Mutating an antibody Fv against an Arthrobacter DUF1918 domain-containing protein

The target was a DUF1918 domain-containing protein from Arthrobacter: MSLLTATAITRIHDLGMLRRGDEIEAHRNREVHYSGYVEDTAPGLGIVWIRDVSDGRRAILHADEYAIWQISAD

The starting Fv, with its heavy chain (HC) and light chain (LC) each numbered sequentially, was: VH: QVQLQQSGPRLVRPSQTLSLTCAISGDSVSAKWDAWNWIRQSPSRGLEWLGYTYYEGSWNNDYAVSVKSRITVNPDTSRNQFTLQLNSVTPEDTALYYCARANEGYIIDYWGQGTLVTVSS VL: QSALTQPASVSGSPGQSITISCTGTSSDKRLFYFLSWYQQHPDKAPKVLLYYVSKRISGVSSRFSGSKSGNTASLTISGLQAEDQADYHCSSLISGGKYVFGGGTKLTVL

The predicted pose of the binder on its target:
């Protein structure tokens, strides 16, 4: 039996590694600005679309403006 | 290999400004995503993060709530260094002061040698 | 009142395993995403050993390992050696983009 709930965070430089449904955070000033689930990516344009968990709205995020972090099971 | 070399006075009188400098080699103070920190250590409070500066399209700062009214951290790109200014010091500011780099992974991975600063009359 | 609480001291004998805890005062799961462990020998600056709870810095012995459960992170040192005698600190990046440190733990090797 394991009672450990393991989540980990990973810095994503290559948006092509993201899959639809992946949980991510977008950081600015080392602070979370958006949190949500990936809906689509355009890695060559540096763009990821997410469903924002705070309001259920779609957000368009540029990797040049936000540091993209993936939340996953550890 | 990144190296951080500190300099500044070791004795400061109460009500004056504490000023320390951290010179960087092996990296640039303006390197994207790297943050340049000041951290102090005292027997009563242990390690205490004070603040950082970093470049991300523009210069950004963040400071610990406990000192935010008195602290300034400034980069100096021409000398590849950054400074700490802590105003209106009291004996409670007596500590061993470190500069440190936090990389884009938010890991504080390189530390300066430390400067023991005494605030006393 | 630090956001991260560590025991003031722990001790062990050569060859044993010891564990140092770092407990958050908040249930915020984000407190431990960026949890790091530092080793500090007397008169020296801290040196990062682990980051993201369990990742070892290149060159750090596999005797050092990290884990978390609930609101507590743990540093485990197996095969304890005399040179492991040092202060150990945990840290994290909390909400608002600020770093915090635990109070530190003095490890004595008997």
């Amino acid at each position: 039996m394991s009672l450990l709930t393991a989540t980990a965070i990973t810095r994503i430089h290559d948006l092509g590694m993201l899959r639809r449904g992946d949980e991510i955070e977008a950081h600015r000033n080392r602070e979370v600005h958006y949190s949500g689930y990936v809906e689509d990516t355009a890695p060559g344009l540096g763009i990821v679309w997410i469903r924002d968990v705070s309001d259920g709205r779609r957000a368009i995020l540029h990797a040049d403006e936000y540091a993209i972090w993936q939340i996953s099971a550890d | 290999q990144v190296q951080l070399q500190q300099s500044g006075p070791r004795l400061v009188r109460p009500s004056q400004t504490l000023s320390l400098t951290c010179a960087i080699s092996g990296d640039s103070v303006s390197a994207k995503w790297d943050a340049w920190n000041w951290i102090r250590q005292s027997p009563s409070r242990g390690l205490e993060w004070l603040g950082y500066t970093y470049y991300e399209g523009s210069w950004n700062n963040d400071y610990a709530v406990s000192v935010k009214s008195r602290i300034t951290v400034n980069p100096d790109t021409s000398r590849n260094q950054f400074t700490l200014q802590l105003n209106s010091v009291t004996p409670e500011d007596t500590a061993l002061y470190y500069c440190a780099r936090a990389n884009e992974g938010y890991i504080i991975d390189y530390w300066g040698q430390g400067t023991l600063v005494t605030v006393s009359s | 009142q630090s956001a991260l609480t560590q025991p003031a001291s722990v001790s062990g004998s050569p060859g044993q395993s010891i564990t140092i805890s770092c407990t958050g005062t908040s249930s915020d799961k984000r407190l431990f995403y960026f949890l790091s462990w530092y080793q500090q020998h007397p008169d020296k600056a801290p040196k990062v050993l682990l980051y993201y709870v369990s990742k070892r810095i290149s060159g750090v012995s596999s005797r050092f390992s990290g884990s978390k459960s609930g609101n507590t992170a743990s540093l485990t040192i197996s095969g304890l050696q005399a040179e492991d005698q040092a202060d150990y600190h945990c840290s994290s990046l909390i909400s608002g983009g600020k770093y915090v440190f635990g109070g530190g733990t003095k490890l004595t090797v008997l």

All structures and effects on binding described here were computed rather than measured.

1. The first step made HC Y52E in CDR-H2, where the tyrosine rested against target Arg30. The mutation was predicted to be harmless but no real help, so the starting design was retained. Glutamate kept the packing and added a salt bridge to target Arg30, while HC Tyr106 lost its hydrogen bond to target Trp69. The gain and the loss may have offset each other.

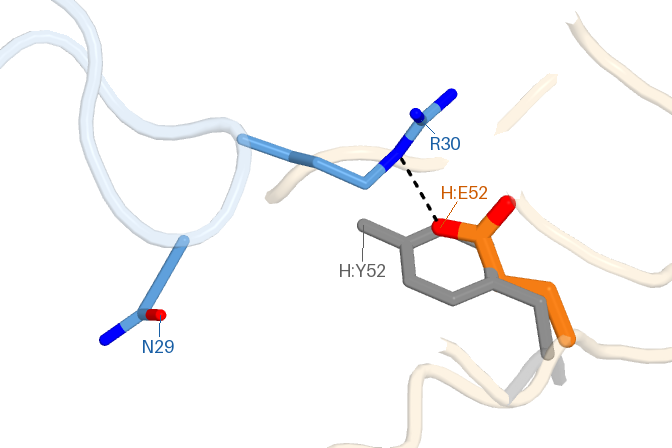
HC Y52E near target Asn29 and Arg30, with the old side chain in gray, the new one in orange and target residues in blue. These views use one predicted model apiece and draw its polar contacts as dashes; some don't hold up in repeat predictions, and the text doesn't count them.

2. HC Y54N replaced a CDR-H2 tyrosine that lay against target Asn29 and hydrogen-bonded to its side chain and backbone. This variant was predicted to bind far better and became the best design so far. The asparagine only grazed target Asn29 and Arg30, but HC Tyr52 gained a hydrogen bond to the backbone of target Asn29, and HC Asn60 packed against that same residue. Removing the bulky ring probably let its neighbors settle onto the target loop.

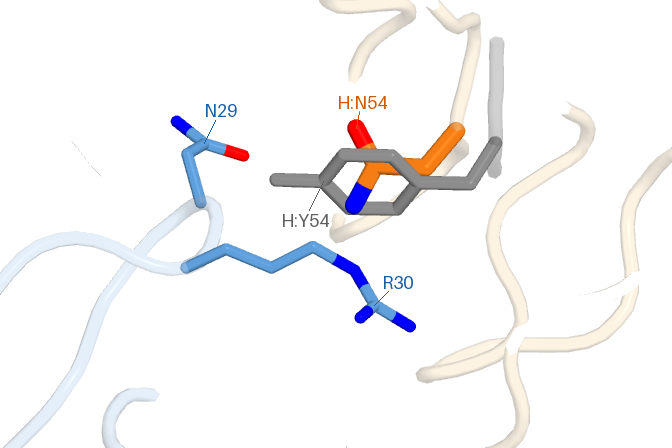
HC Y54N beside target Asn29 and Arg30.

3. In CDR-H1, HC W33F changed a tryptophan that packed against target Ala67 and used its backbone to hydrogen-bond to target Arg30. The change was computed to be highly unfavorable and was dropped. Phenylalanine preserved the backbone bond but lost the contact with target Ala67, suggesting that a single ring could not reach as far as the larger indole.

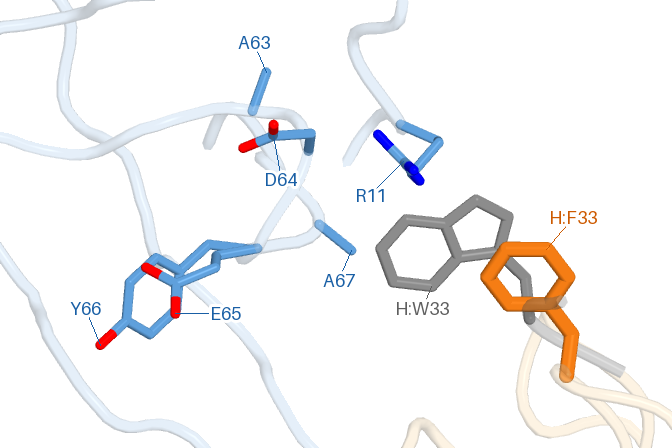
HC W33F with target Arg11 and the stretch from Ala63 to Ala67.

4. LC Y33K put lysine in place of a CDR-L1 tyrosine that covered target Thr7, Ile9 and Ile71. Predicted to bind worse, the variant was set aside. Lysine kept only the Ile9 contact of those three and formed a salt bridge with target Glu25, while LC Arg30 lost its own bridge to that glutamate. LC Phe34 also came away from target His27. The mutation apparently gave up aromatic packing merely to exchange one salt bridge for another.

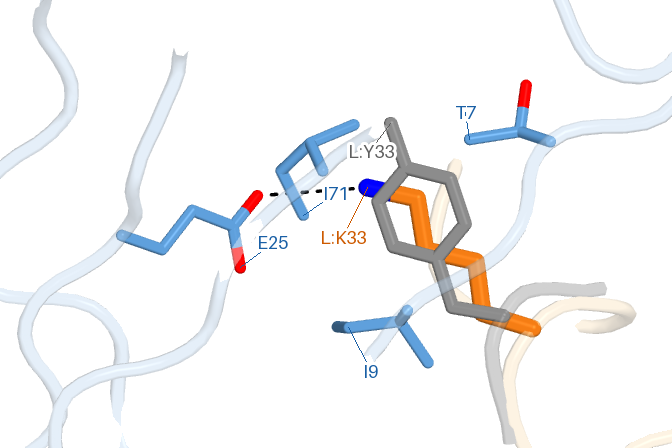
LC Y33K among target Thr7, Ile9, Glu25 and Ile71.

5. HC A35S added a hydroxyl to a CDR-H1 alanine that sat against target Arg30. It was predicted to be harmful, and alanine stayed. Serine maintained the packing and even hydrogen-bonded to the arginine, so the contacts did not explain the result. One possibility is that the new bond did not repay the cost of stripping water from the hydroxyl.

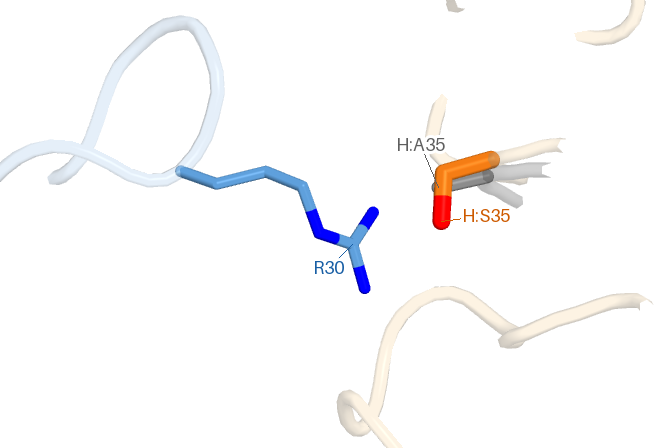
HC A35S next to target Arg30.

6. HC N54F returned to the CDR-H2 asparagine that lightly brushed target Asn29 and Arg30. The design was predicted to bind much worse, so asparagine was kept. Phenylalanine packed against both target residues, but two hydrogen bonds to the target backbone disappeared: from HC Tyr52 to Asn29 and from HC Lys32 to Asp64. Like the original tyrosine, this ring seemed to make its contacts at the expense of its neighbors.

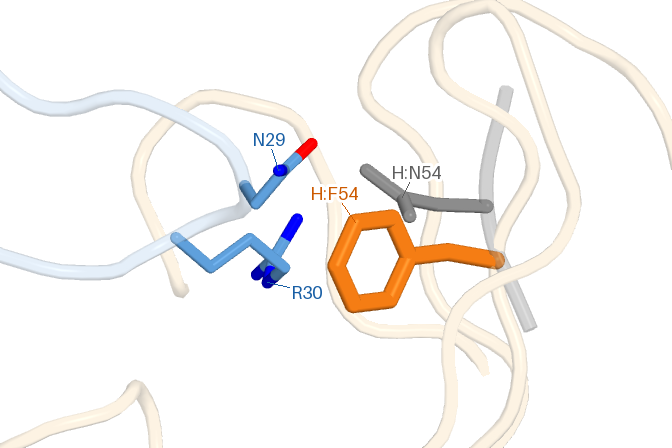
HC N54F beside target Asn29 and Arg30.

7. HC W33R exchanged the tryptophan, with its packing against target Ala67 and backbone bond to target Arg30, for arginine. This was computed to be unfavorable and was not carried forward. The backbone bond survived, but the new positive charge lay close to target Arg11, and HC Ala102 lost its backbone bond to target Arg30. Repulsion may have contributed, although the loss shared with phenylalanine was the packing against target Ala67.

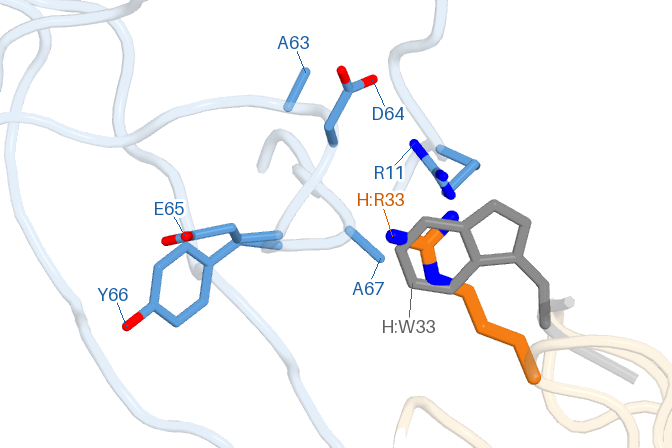
HC W33R with target Arg11 and the stretch from Ala63 to Ala67.

8. In CDR-H3, HC A102V enlarged an alanine whose backbone hydrogen-bonded to target Arg30. The computed effect was neutral, leaving the best design so far unchanged. Valine made only glancing contact with the arginine, and LC Phe34 no longer packed against target His27. The contacts did not show why these losses cost so little.

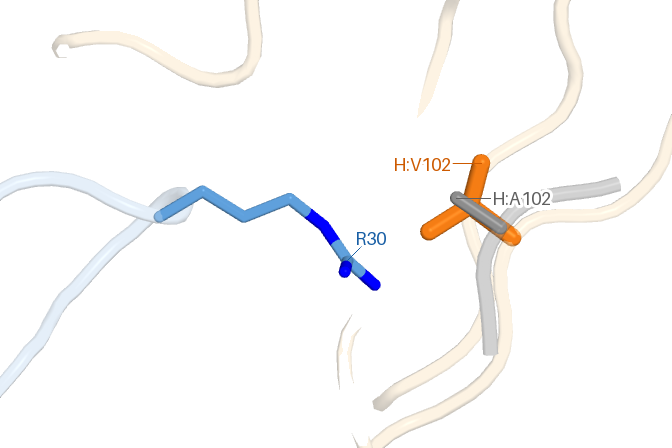
HC A102V next to target Arg30.

9. HC G105D gave a side chain to a CDR-H3 glycine that had only faint contact with target Trp69. The mutation was predicted to be helpful and joined HC Y54N in the best design so far. Aspartate hydrogen-bonded to target His13, while LC Tyr33 gained a hydrogen bond to target Thr7 and packing against target Ala8. A carboxylate is a good partner for histidine, and replacing a flexible glycine may also have steadied the loop.

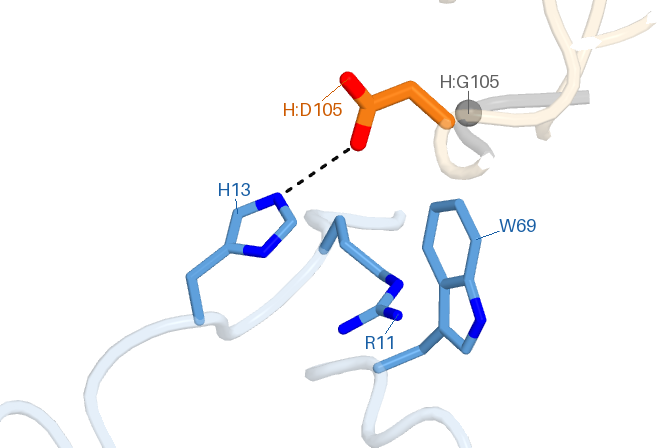
HC G105D with target Arg11, His13 and Trp69.

10. HC N103P altered a CDR-H3 asparagine that bonded to target Arg30 through its backbone. It was computed to be strongly unfavorable and was discarded. That bond persisted and HC Glu104 gained a salt bridge to target Arg11, but HC Asp105 lost its bond to target His13, and LC Tyr33 lost both its bond to and its packing against target Thr7. Proline restricts the backbone, so it likely reshaped the loop and shifted contacts farther away.

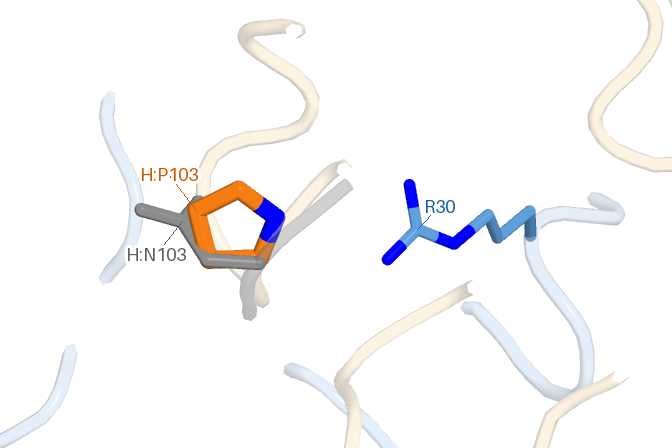
HC N103P next to target Arg30.

11. HC E104Q removed the charge from a CDR-H3 glutamate that leaned on target His13. The variant was predicted to bind about as well as the best design so far and did not replace it. Glutamine held the same packing and added a hydrogen bond from its backbone to target Arg11. The negative charge therefore appeared dispensable when size and polarity were preserved.

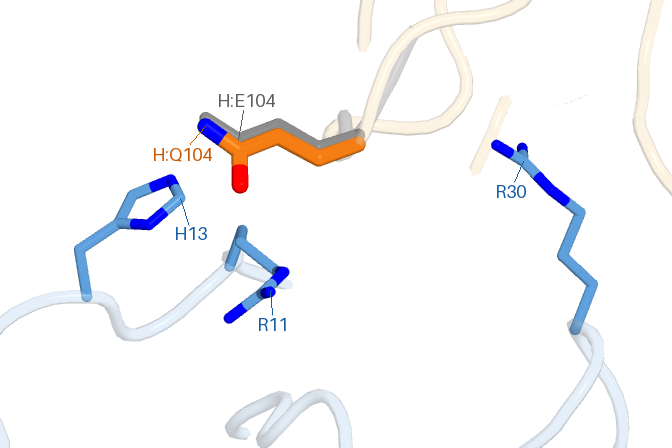
HC E104Q with target Arg11, His13 and Arg30.

12. This step combined HC A102Q and HC E104Q, changing the alanine whose backbone bonded to target Arg30 and the glutamate that touched target His13. The pair was computed to be favorable, and both mutations entered the best design so far. HC Gln104 made the same contacts as in step 11. Target Arg30 now hydrogen-bonded to HC Gln102 and HC Asn37 and packed against HC Tyr52, giving up backbone bonds from HC Trp33 and HC Asn103 and contact with HC Ala35. HC Asp62 also came near the like-charged target Glu31. Since HC E104Q alone had been neutral, the rearrangement around the arginine plausibly drove the gain, but HC A102Q was not tested alone and may have needed its partner.

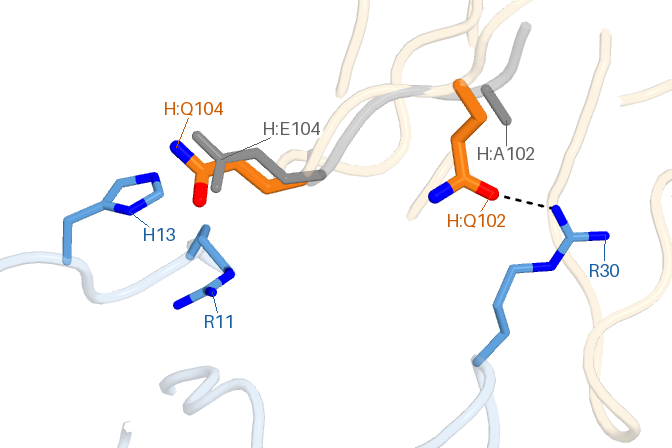
HC A102Q and HC E104Q with target Arg11, His13 and Arg30.

13. HC N54Y restored the starting residue where asparagine by now hydrogen-bonded to target Asn29. The reversion was predicted to be very harmful and was rejected. Tyrosine packed against target Asn29 and bonded to its backbone, but HC Tyr52 lost its own bond there. HC Asn37 also lost its bond to target Arg30, and HC Trp33 its packing against target Asp64. Despite a few gains elsewhere, a ring here again seemed to disturb the surrounding network.

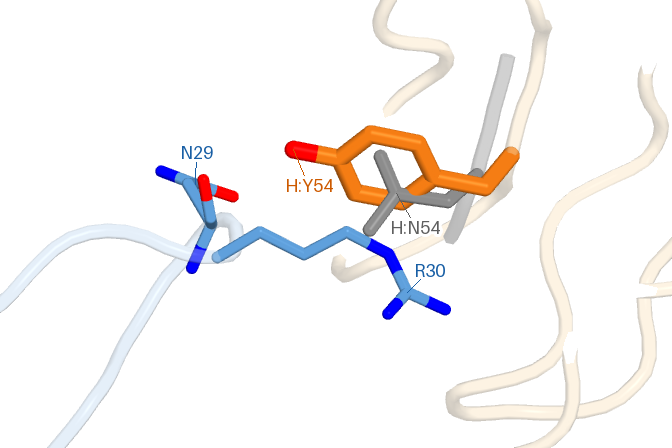
HC N54Y beside target Asn29 and Arg30.

14. HC Q104M substituted methionine for the glutamine that packed against target His13 and made a backbone bond to target Arg11. The result was predicted to bind worse, so glutamine remained. Methionine kept both contacts, but target Arg30 traded its interactions with HC Asn37 and HC Tyr52 for ones with HC Trp33 and HC Glu56, and LC Leu31 parted from target Leu4. A polar side chain may suit this site better, though the local contacts did not reveal why.

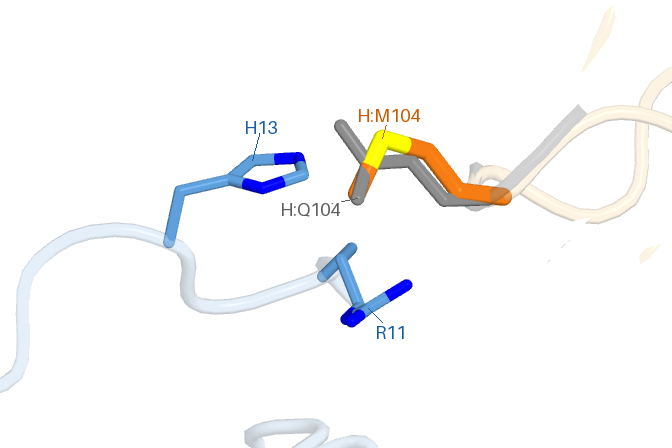
HC Q104M with target Arg11 and His13.

15. LC S26I placed isoleucine at a CDR-L1 serine that scarcely reached target Leu4. It was computed to be neither favorable nor unfavorable and was not adopted. Isoleucine made equally little contact. LC Gly70 gained a backbone bond to target Thr5, while LC Leu31 and LC Asn71 lost their packing against target Leu4. The position was probably too peripheral for added hydrophobic bulk to pay off.

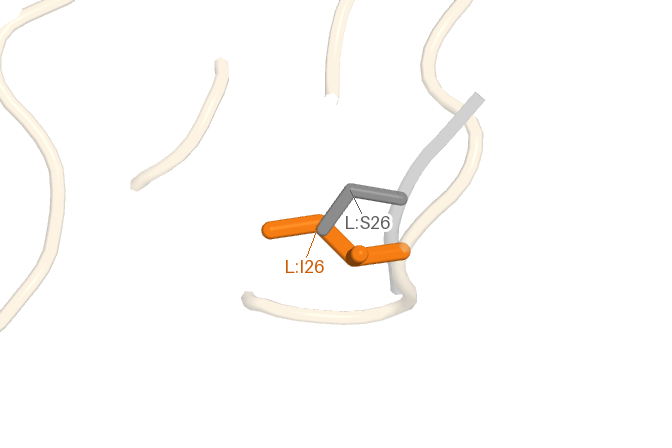
LC S26I, with no target residue close enough to be drawn.

The best design overall came from step 12. It carried HC Y54N, A102Q, E104Q and G105D and was predicted to bind far better than the starting Fv, with a confidently modelled interface.

Its sequence was: VH: QVQLQQSGPRLVRPSQTLSLTCAISGDSVSAKWDAWNWIRQSPSRGLEWLGYTNYEGSWNNDYAVSVKSRITVNPDTSRNQFTLQLNSVTPEDTALYYCARQNQDYIIDYWGQGTLVTVSS VL: QSALTQPASVSGSPGQSITISCTGTSSDKRLFYFLSWYQQHPDKAPKVLLYYVSKRISGVSSRFSGSKSGNTASLTISGLQAEDQADYHCSSLISGGKYVFGGGTKLTVL

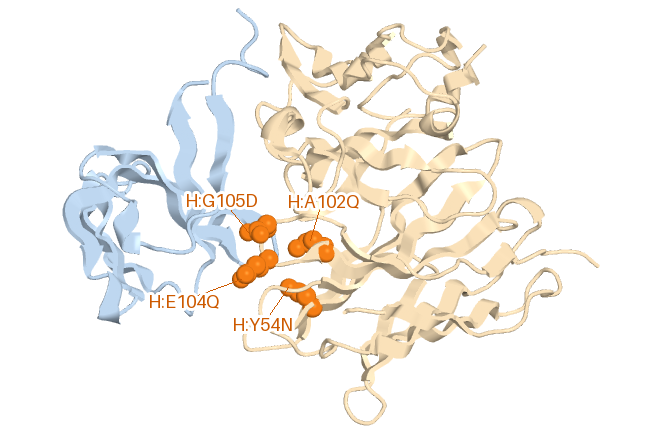
The whole final complex, with the target in pale blue, the binder in pale orange and side chains that differ from the start as orange spheres.

The predictions favored a binder that surrounded the target's Asn29 and Arg30 loop with hydrogen bonds without crowding it. That meant a small polar residue, asparagine, at HC position 54, with HC Asn37, Tyr52 and Gln102 supplying further bonds. Near target Arg11 and His13, they favored polar CDR-H3 side chains: HC Asp105, and HC Gln104 together with HC Gln102.

Elsewhere, aromatic residues carried much of the modelled interface. HC Trp33 covered target Asp64, Tyr66 and Ala67, and LC Tyr33 lay along target Thr7 to Ile9; both were preferred to every replacement tried. HC Tyr106, LC Phe34 and LC Tyr52 gathered around target Trp69, although they were never varied.

The predictions argued against an aromatic ring at HC position 54, a smaller ring at HC position 33, a positive charge at position 33 of either chain, serine at HC position 35, proline at HC position 103 and methionine at HC position 104. A new salt bridge or hydrogen bond was often not enough to improve predicted binding, so each mutation was best judged along with what its neighbors gained or lost.